Nanobody mutations against a type II toxin-antitoxin system HicA family toxin

Target, a HicA family toxin from the Terrabacteria group: MLRARDADRALVGKLGFEKTESHHHVYRLWLQGTLVARTFVSHGERGLSPYHIAQMARQMHLSAQEFTAAVRCPLTRQQYLELLQERIPNLEIGEE

Starting nanobody, numbered sequentially along the chain: EVQLVESGGGLVQAGGSLRLSCVASGIVLIGFRMAWYRQPPGNERDWVATIEDGSTEYADSVKGRFTVSRDNAKNTLYLQMNSLEPEDTATYYCWDGMDEIWGQGTLVTVSS

This is the structural model for those sequences.
């Protein structure tokens, strides 16, 4: 079971997402001034259900397995950026 | 700076068709939940359709007549409107609800 706190740490601390507060915890990834990924977790949520994991993964352009890898360990920021470059048409990352 | 710019509105006879476009800049539309709303003259904005990851939803009043779609390479959202009726007359807006971003709107007038 993935915990929301572990996802928060991975998104913000490893993957470079910006966190803001509204009706939800909202996470946004900005690359070269463009909003590329946006996902959220409800306030007070502790564990991520399989449905929430799948939703967050899609919003980050990942499979659920890749999302889990990003939260737990082996998927790095550089690997994530490479996946984004591959999956989003015409994306400019600034680093080649 | 995220911007949404609608186009494709105009005057059309009842029974006719129009395709609206929404070109986005500063945001990548792929994977994002986007919607169309409309505001009839003198009324509030009403939800029309939503698209997220190829999954679509429609207001009952437009089901079977309207189709929302997206061209990821052009970063453009479309609304295909068929079998138009006078009550479809409205200013149509595309919308990104999480960041509450609206386009400027495009006017559709359906004459009887």
């Amino acid at each position: 079971m993935l915990r929301a706190r572990d996802a928060d740490r991975a998104l913000v601390g490893k993957l470079g997402f910006e966190k803001t507060e509204s009706h939800h915890h909202v996470y946004r990834l900005w690359l070269q001034g463009t909003l590329v990924a946006r996902t959220f977790v409800s306030h007070g949520e502790r564990g991520l259900s399989p449905y929430h994991i799948a939703q967050m993964a899609r919003q980050m352009h990942l499979s659920a397995q890749e999302f889990t890898a990003a939260v737990r360990c082996p998927l790095t920021r550089q690997q994530y950026l490479e996946l984004l470059q591959e999956r989003i048409p015409n994306l400019e990352i600034g680093e080649e | 700076e995220v911007q949404l710019v609608e186009s494709g509105g105009g005057l059309v006879q009842a029974g006719g068709s129009l395709r609206l476009s929404c070109v986005a800049s500063g945001i990548v539309l792929i994977g994002f939940r986007m919607a169309w709303y409309r505001q009839p003259p003198g009324n509030e904005r009403d939800w029309v359709a939503t698209i997220e990851d190829g999954s679509t939803e429609y207001a009952d009043s437009v089901k079977g007549r309207f189709t929302v779609s997206r061209d990821n390479a052009k970063n453009t959202l479309y609304l295909q409107m068929n079998s138009l009726e006078p009550e479809d007359t409205a200013t149509y807006y595309c919308w990104d609800g999480m960041d509450e971003i609206w386009g400027q709107g495009t006017l559709v007038t359906v004459s009887s």

All structures and outcomes here were computed, with each verdict resting on a prediction and none on an experiment.

Candidate 1. The nanobody received asparagine in place of Gly31 in CDR1 and arginine in place of Asp99 in CDR3. Gly31 had grazed target Gln59, while Asp99 had formed salt bridges with target Arg28 and Arg38. Predicted binding was greatly reduced, and the starting design remained the baseline. No reliable pose emerged. A positive charge facing those arginines was a plausible cause, although neither mutation was tested alone.

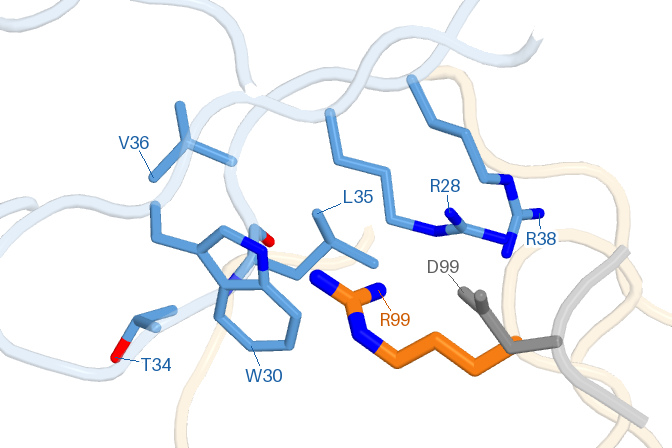
Arginine in place of Asp99, overlaid on the earlier pose near target Arg28 and Arg38, with the old side chain gray, the new one orange and target residues blue. Each close-up shows one of several predicted models, with close polar atoms joined by dashes; a bond that most other predictions lack is treated as absent in the text.

Candidate 2. Phenylalanine went in place of Met98, a CDR3 residue that had rested against target Arg38 and Phe40. This candidate outperformed the baseline in silico and replaced it. The ring kept those contacts and reached target Val26, and binder Asp99 gained packing against Arg38. A flat, rigid, nonpolar side chain probably covered this strand surface better than flexible methionine.

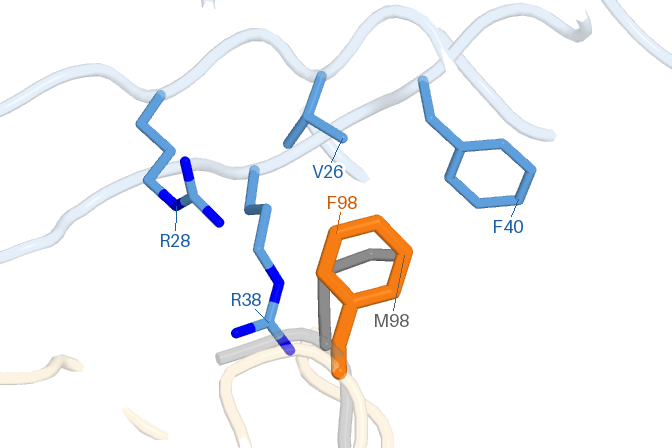
Phenylalanine in place of Met98, with target Val26, Arg28, Arg38 and Phe40.

Candidate 3. This carried isoleucine in place of Phe32 and serine in place of Asp96. Phe32 had lain along the target from Leu35 to Arg38, and Asp96 had paired with Arg38's charge. The candidate was far inferior by the score. Neither new residue held a lasting contact, suggesting that removing both partners of Arg38 at once was costly.

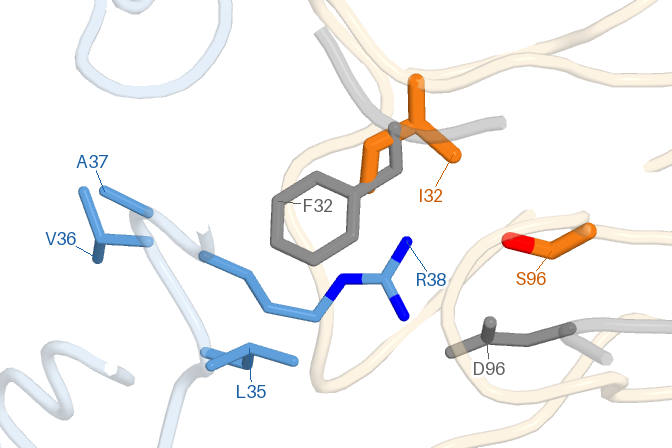
Isoleucine in place of Phe32 and serine in place of Asp96, with target Leu35 through Arg38.

Candidate 4. The mutations were methionine in place of Phe98, which had contacted target Val26, Arg38 and Phe40, and lysine in place of Glu100, which had no stable partner. The pair underperformed in silico. Met98 kept the same neighbors and added a backbone hydrogen bond to target Arg28, while Lys100 stayed unengaged. The contacts did not explain the decline; losing the ring or adding positive charge near an arginine-rich surface could have contributed.

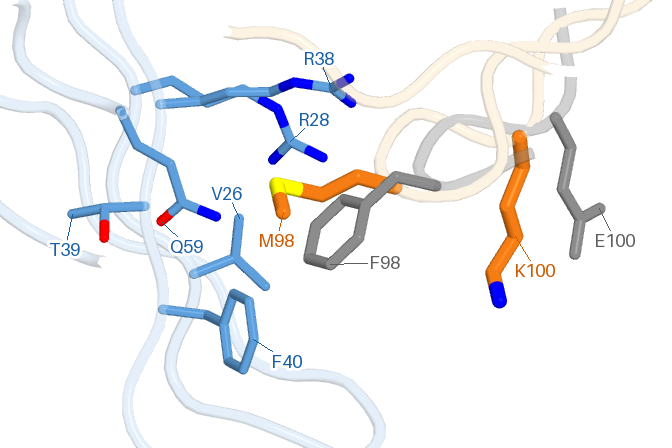
Methionine in place of Phe98 and lysine in place of Glu100, with target residues including Val26, Arg28, Arg38 and Phe40.

Candidate 5. Tyrosine in place of Phe98 added a hydroxyl to the ring lying against target Val26, Arg38 and Phe40. Predicted binding was reduced. Tyr98 retained Arg38 and Phe40 but lost Val26, perhaps because the polar tip shifted the ring off that nonpolar side chain.

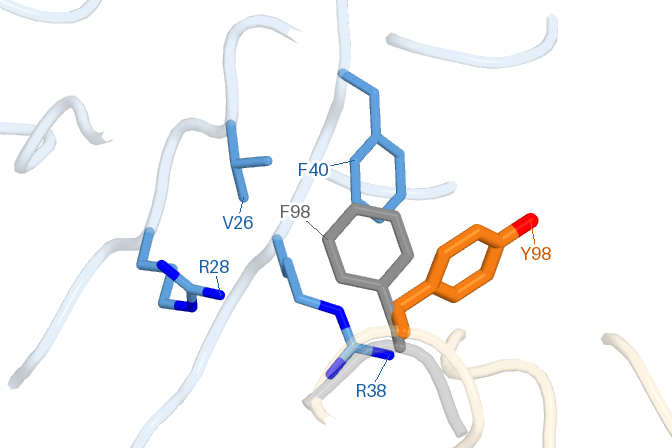
Tyrosine in place of Phe98, with target Val26, Arg28, Arg38 and Phe40.

Candidate 6. Threonine was put in place of Val28 and tyrosine in place of Asp96. Val28, in CDR1, had made a backbone hydrogen bond with target Leu35 and nestled against Val36 and Ile88; Asp96 had formed a salt bridge with Arg38. The candidate underperformed by a wide margin in silico. Thr28 lost Val36, and Tyr96 only brushed Leu35 and Arg38. Binder Phe98 also lost Phe40, and Asp99 let go of Arg38, so the disruption apparently spread through CDR3.

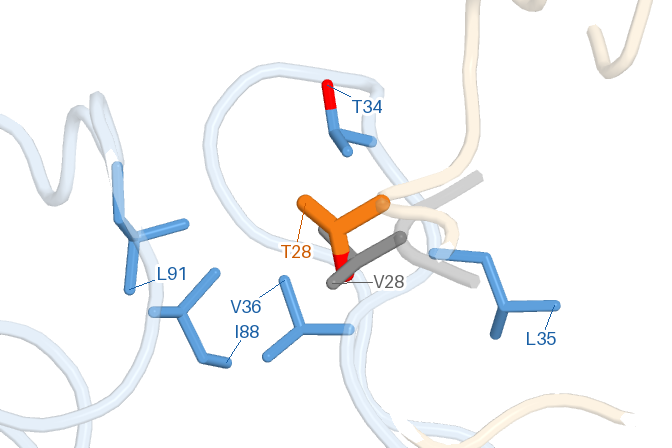
Threonine in place of Val28, with target residues including Leu35, Val36 and Ile88.

Candidate 7. CDR1 received asparagine in place of both Gly31 and Phe32. In the baseline, Gly31 had only skimmed target His61, and Phe32 had covered Leu35 through Arg38. The result was superior by the score and became the baseline, with Phe98 carried along. Asn31 lay against target Arg58 and hydrogen-bonded to His61, while Asn32 traded the ring's packing for a hydrogen bond to Arg38. Binder Ile27 gained contact with Arg38 and Phe98 with Thr39, though Asp99 kept only its salt bridges. Small amides likely suited these polar partners, but the credit belonged to the pair.

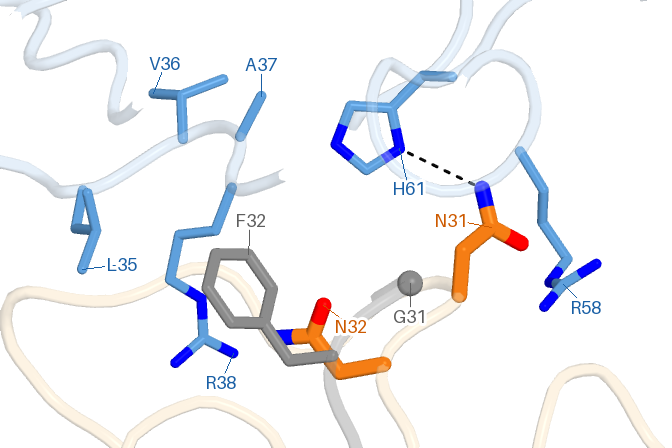
Asparagines in place of Gly31 and Phe32, with target Leu35 through Arg38, Arg58 and His61.

Candidate 8. This combined aspartate in place of Gly54, a CDR2 residue with no persistent contact, and methionine in place of Phe98, which now touched target Val26, Arg38, Thr39 and Phe40. Predicted binding was sharply reduced. Asp54 found no partner, and Met98 gave up Val26 and Thr39 while reaching Gln59. Poorer coverage of the strands was a possible reason, though an effect of Asp54 could not be excluded.

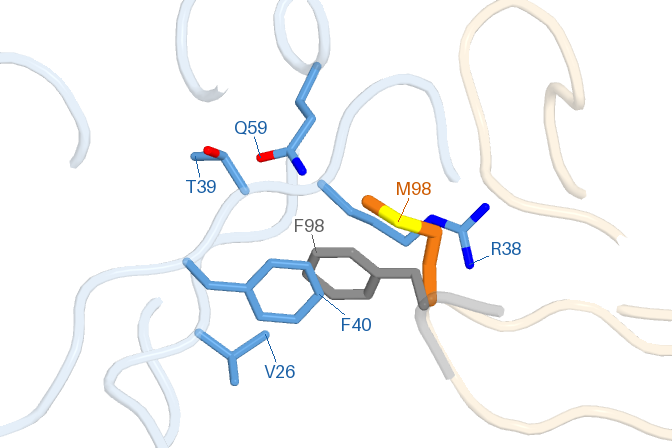
Methionine in place of Phe98, with target Val26, Arg38, Thr39, Phe40 and Gln59.

Candidate 9. Tyrosine in place of Phe98 was tried on the new baseline, where the ring spanned target Val26 and Arg38 through Phe40. It was inferior by the score. Tyr98 touched and hydrogen-bonded to target Gln59 but left Val26 and Thr39. The new bond apparently did not make up for the lost packing.

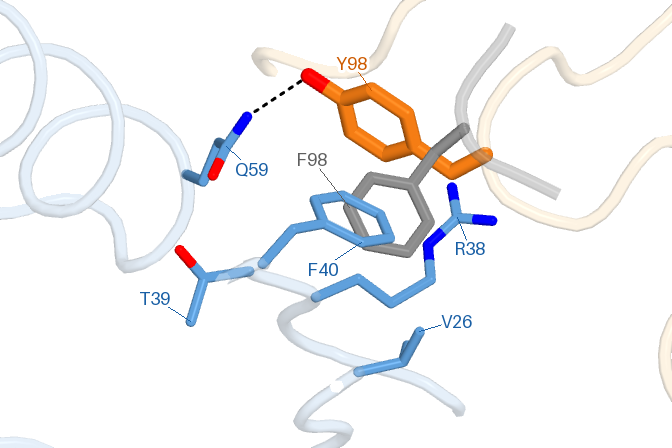
Tyrosine in place of Phe98, with target Val26, Arg38, Thr39, Phe40 and Gln59.

Candidate 10. Isoleucine went in place of Gly26, whose backbone had hydrogen-bonded to that of target Leu35. The candidate underperformed heavily in silico, and no dependable complex was predicted. Glycine takes little room and allows backbone angles that other residues resist, and either property may have been needed to bring CDR1 against the target strand.

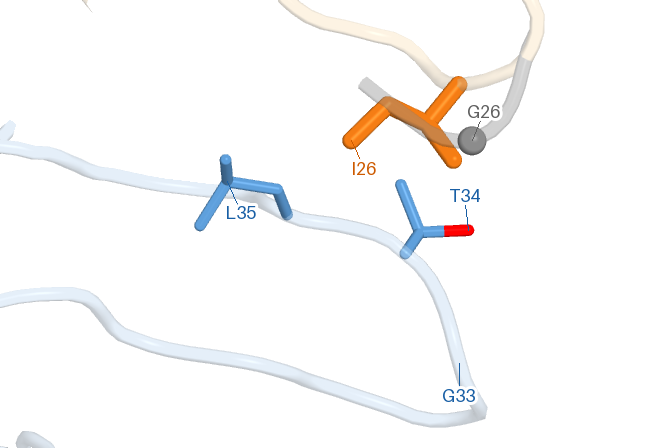
Isoleucine in place of Gly26, overlaid on the earlier pose beside target Gly33, Thr34 and Leu35.

Candidate 11. Proline in place of Gly26 was paired with tyrosine in place of Asp96. The old residues had supplied a backbone hydrogen bond to target Leu35 and a salt bridge to Arg38, respectively. Predicted binding was greatly reduced, and the pose was uncertain. Proline constrains the backbone and tyrosine lacks a negative charge, so either could have been responsible.

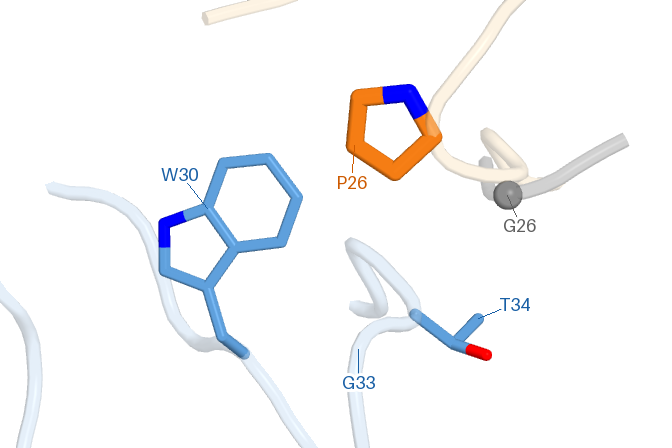
Proline in place of Gly26, with target Trp30, Gly33 and Thr34.

Candidate 12. Methionine in place of Phe98 was the only mutation, removing the ring from target Val26, Arg38, Thr39 and Phe40. This was far inferior by the score. As in candidate 8, Met98 touched Arg38, Phe40 and Gln59 but missed Val26 and Thr39. Methionine alone was therefore enough for a large decline on this baseline, consistent with a preference for the flat ring.

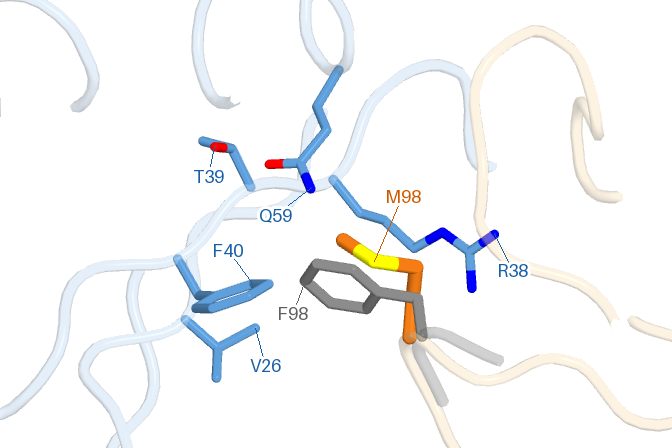
Methionine in place of Phe98, beside target Val26, Arg38, Thr39, Phe40 and Gln59.

Candidate 13. The nanobody took proline in place of Asn31 and serine in place of Asp99. Asn31 had engaged target Arg58 and His61, and Asp99 had bridged to Arg28 and Arg38. The candidate fell far below the baseline in silico and yielded no trustworthy pose. Losing an amide in CDR1 and a charge in CDR3 probably weakened separate parts of the modelled interface.

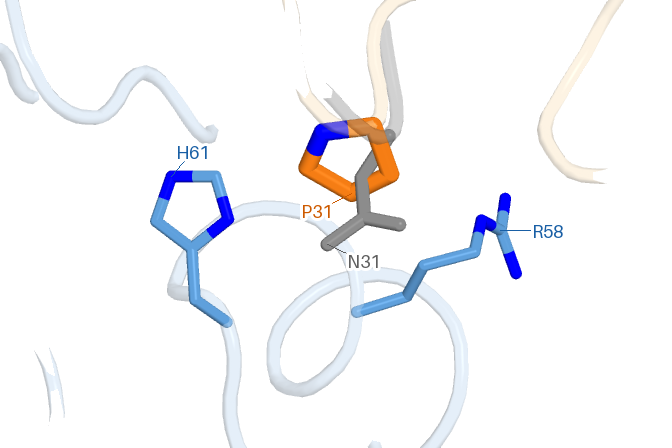
Proline in place of Asn31, overlaid on the earlier pose near target Arg58 and His61.

Candidate 14. Alanine was placed at Gly26 and glycine in place of Glu52. Gly26 had bonded to the backbone of target Leu35, and Glu52, in CDR2, had formed a salt bridge with Arg58. Predicted binding was much reduced, with no well-defined pose. Even a methyl group may have been too much at position 26, but the loss of Glu52's charge confounded that reading.

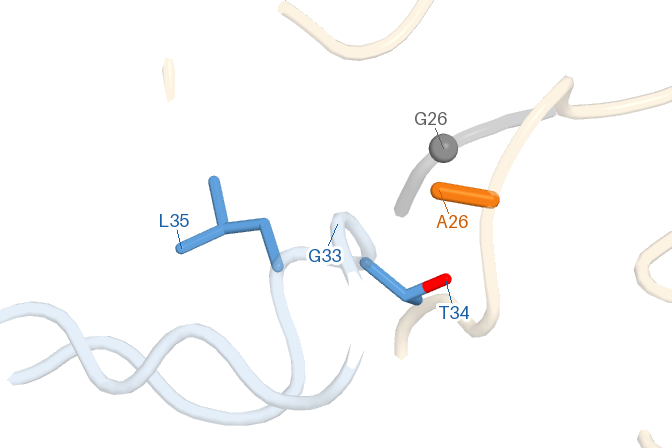
Alanine in place of Gly26, overlaid on the earlier pose beside target Gly33, Thr34 and Leu35.

Candidate 15. This had leucine in place of Ile27, which had touched target Leu35 and Arg38, and tryptophan in place of Phe98, which had covered Val26 and Arg38 through Phe40. It underperformed in silico. Trp98 kept all of phenylalanine's partners, whereas Leu27 lost Arg38. The altered branching at 27 or the bulkier ring at 98 might have worsened the fit.

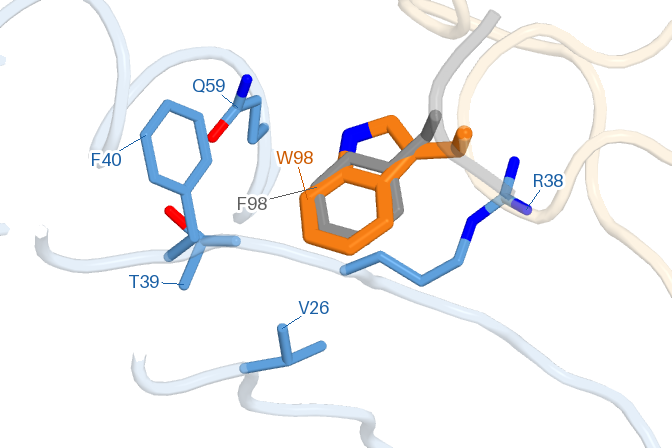
Tryptophan in place of Phe98, with target Val26, Arg38, Thr39, Phe40 and Gln59.

Candidate 16. Arginine in place of Asp53 accompanied glutamate in place of Asp99. Asp53 had leaned on target Arg58, and Asp99 had paired with Arg28 and Arg38. By the score, the candidate was inferior. Glu99 preserved the salt bridges and added packing against Leu35 and Arg38, and binder Asn32 also settled against Arg38. Arg53, however, brought a positive charge close to Arg58, making repulsion the likelier explanation.

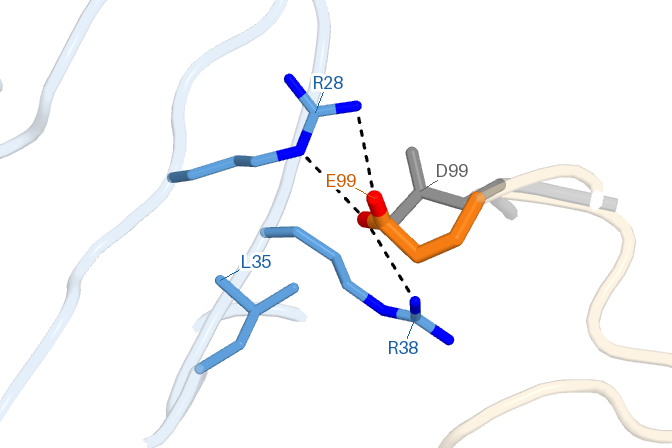
Glutamate in place of Asp99, with target Arg28, Leu35 and Arg38.

Candidate 17. CDR1 received tyrosine in place of Gly26 and tryptophan in place of Asn31. The old residues had hydrogen-bonded to target Leu35 and His61, respectively, with Asn31 also touching Arg58. Predicted binding was severely reduced, and no credible pose was found. Large rings may have crowded the loop, and the result matched every other candidate lacking Gly26.

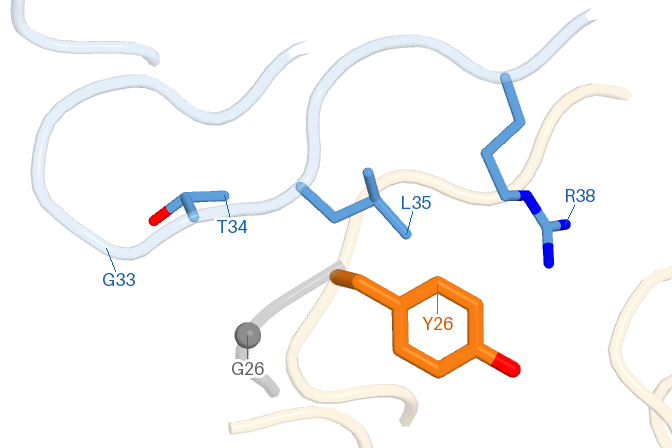
Tyrosine in place of Gly26, with target Gly33, Thr34, Leu35 and Arg38.

Candidate 18. Threonine went in place of Asn31, which had rested on target Arg58 and hydrogen-bonded to His61. The candidate was far inferior by the score. Thr31 still touched Arg58 but lost the bond to His61. This single mutation suggested that polarity was insufficient without the reach and geometry of asparagine's amide.

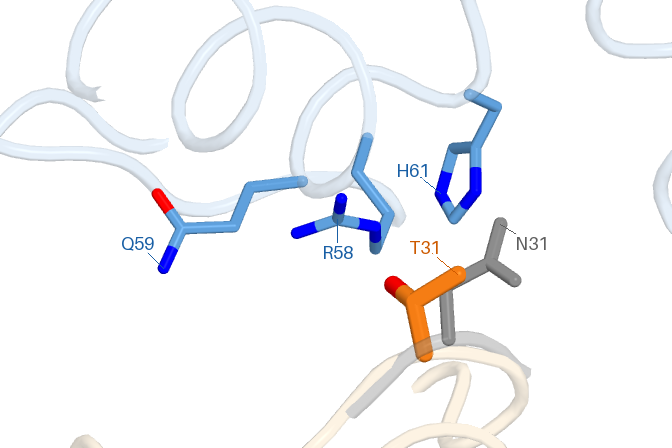
Threonine in place of Asn31, with target Arg58, Gln59 and His61.

The best design overall was candidate 7, carrying asparagine in place of Gly31 and Phe32 and phenylalanine in place of Met98. It far outperformed the starting nanobody in silico, and its interface was predicted with confidence.

Final nanobody: EVQLVESGGGLVQAGGSLRLSCVASGIVLINNRMAWYRQPPGNERDWVATIEDGSTEYADSVKGRFTVSRDNAKNTLYLQMNSLEPEDTATYYCWDGFDEIWGQGTLVTVSS

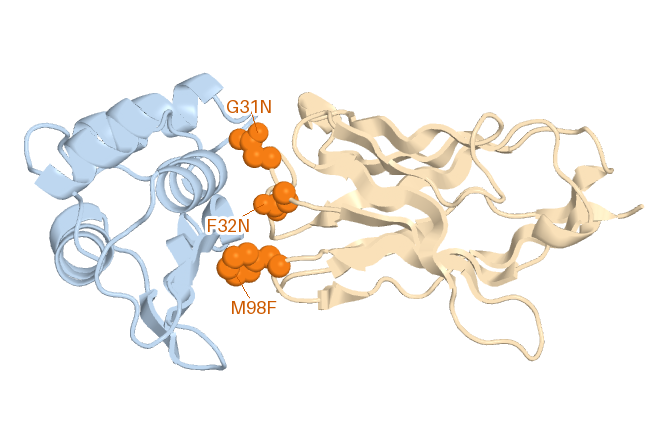
The whole final complex, with the target pale blue, the nanobody pale orange and side chains that differ from the start as orange spheres.

Against this target, the predictions favored a CDR1 that met the strand at target Leu35 backbone to backbone, through binder Gly26 and Val28. Nonpolar Ile27 and Val28 covered target Leu35, Val36 and Ile88, and the backbone of framework Ala73 bonded to target Asn90. They also favored asparagine at 31 for target Arg58 and His61, alongside asparagine at 32 for Arg38. At 98, phenylalanine was the preferred side chain for the patch formed by target Val26, Arg38, Thr39 and Phe40. Acidic residues faced the target's arginines: Asp96 and Asp99 at Arg38, Asp99 also at Arg28, and Glu52 and Asp53 at Arg58. These acids were only ever mutated in combination, so their individual worth remained an inference.

The predictions argued against replacing Gly26, putting threonine at 31, or putting methionine or tyrosine at 98. They also disfavored candidates that removed the acidic partners of the target's arginines or set positive charges opposite them.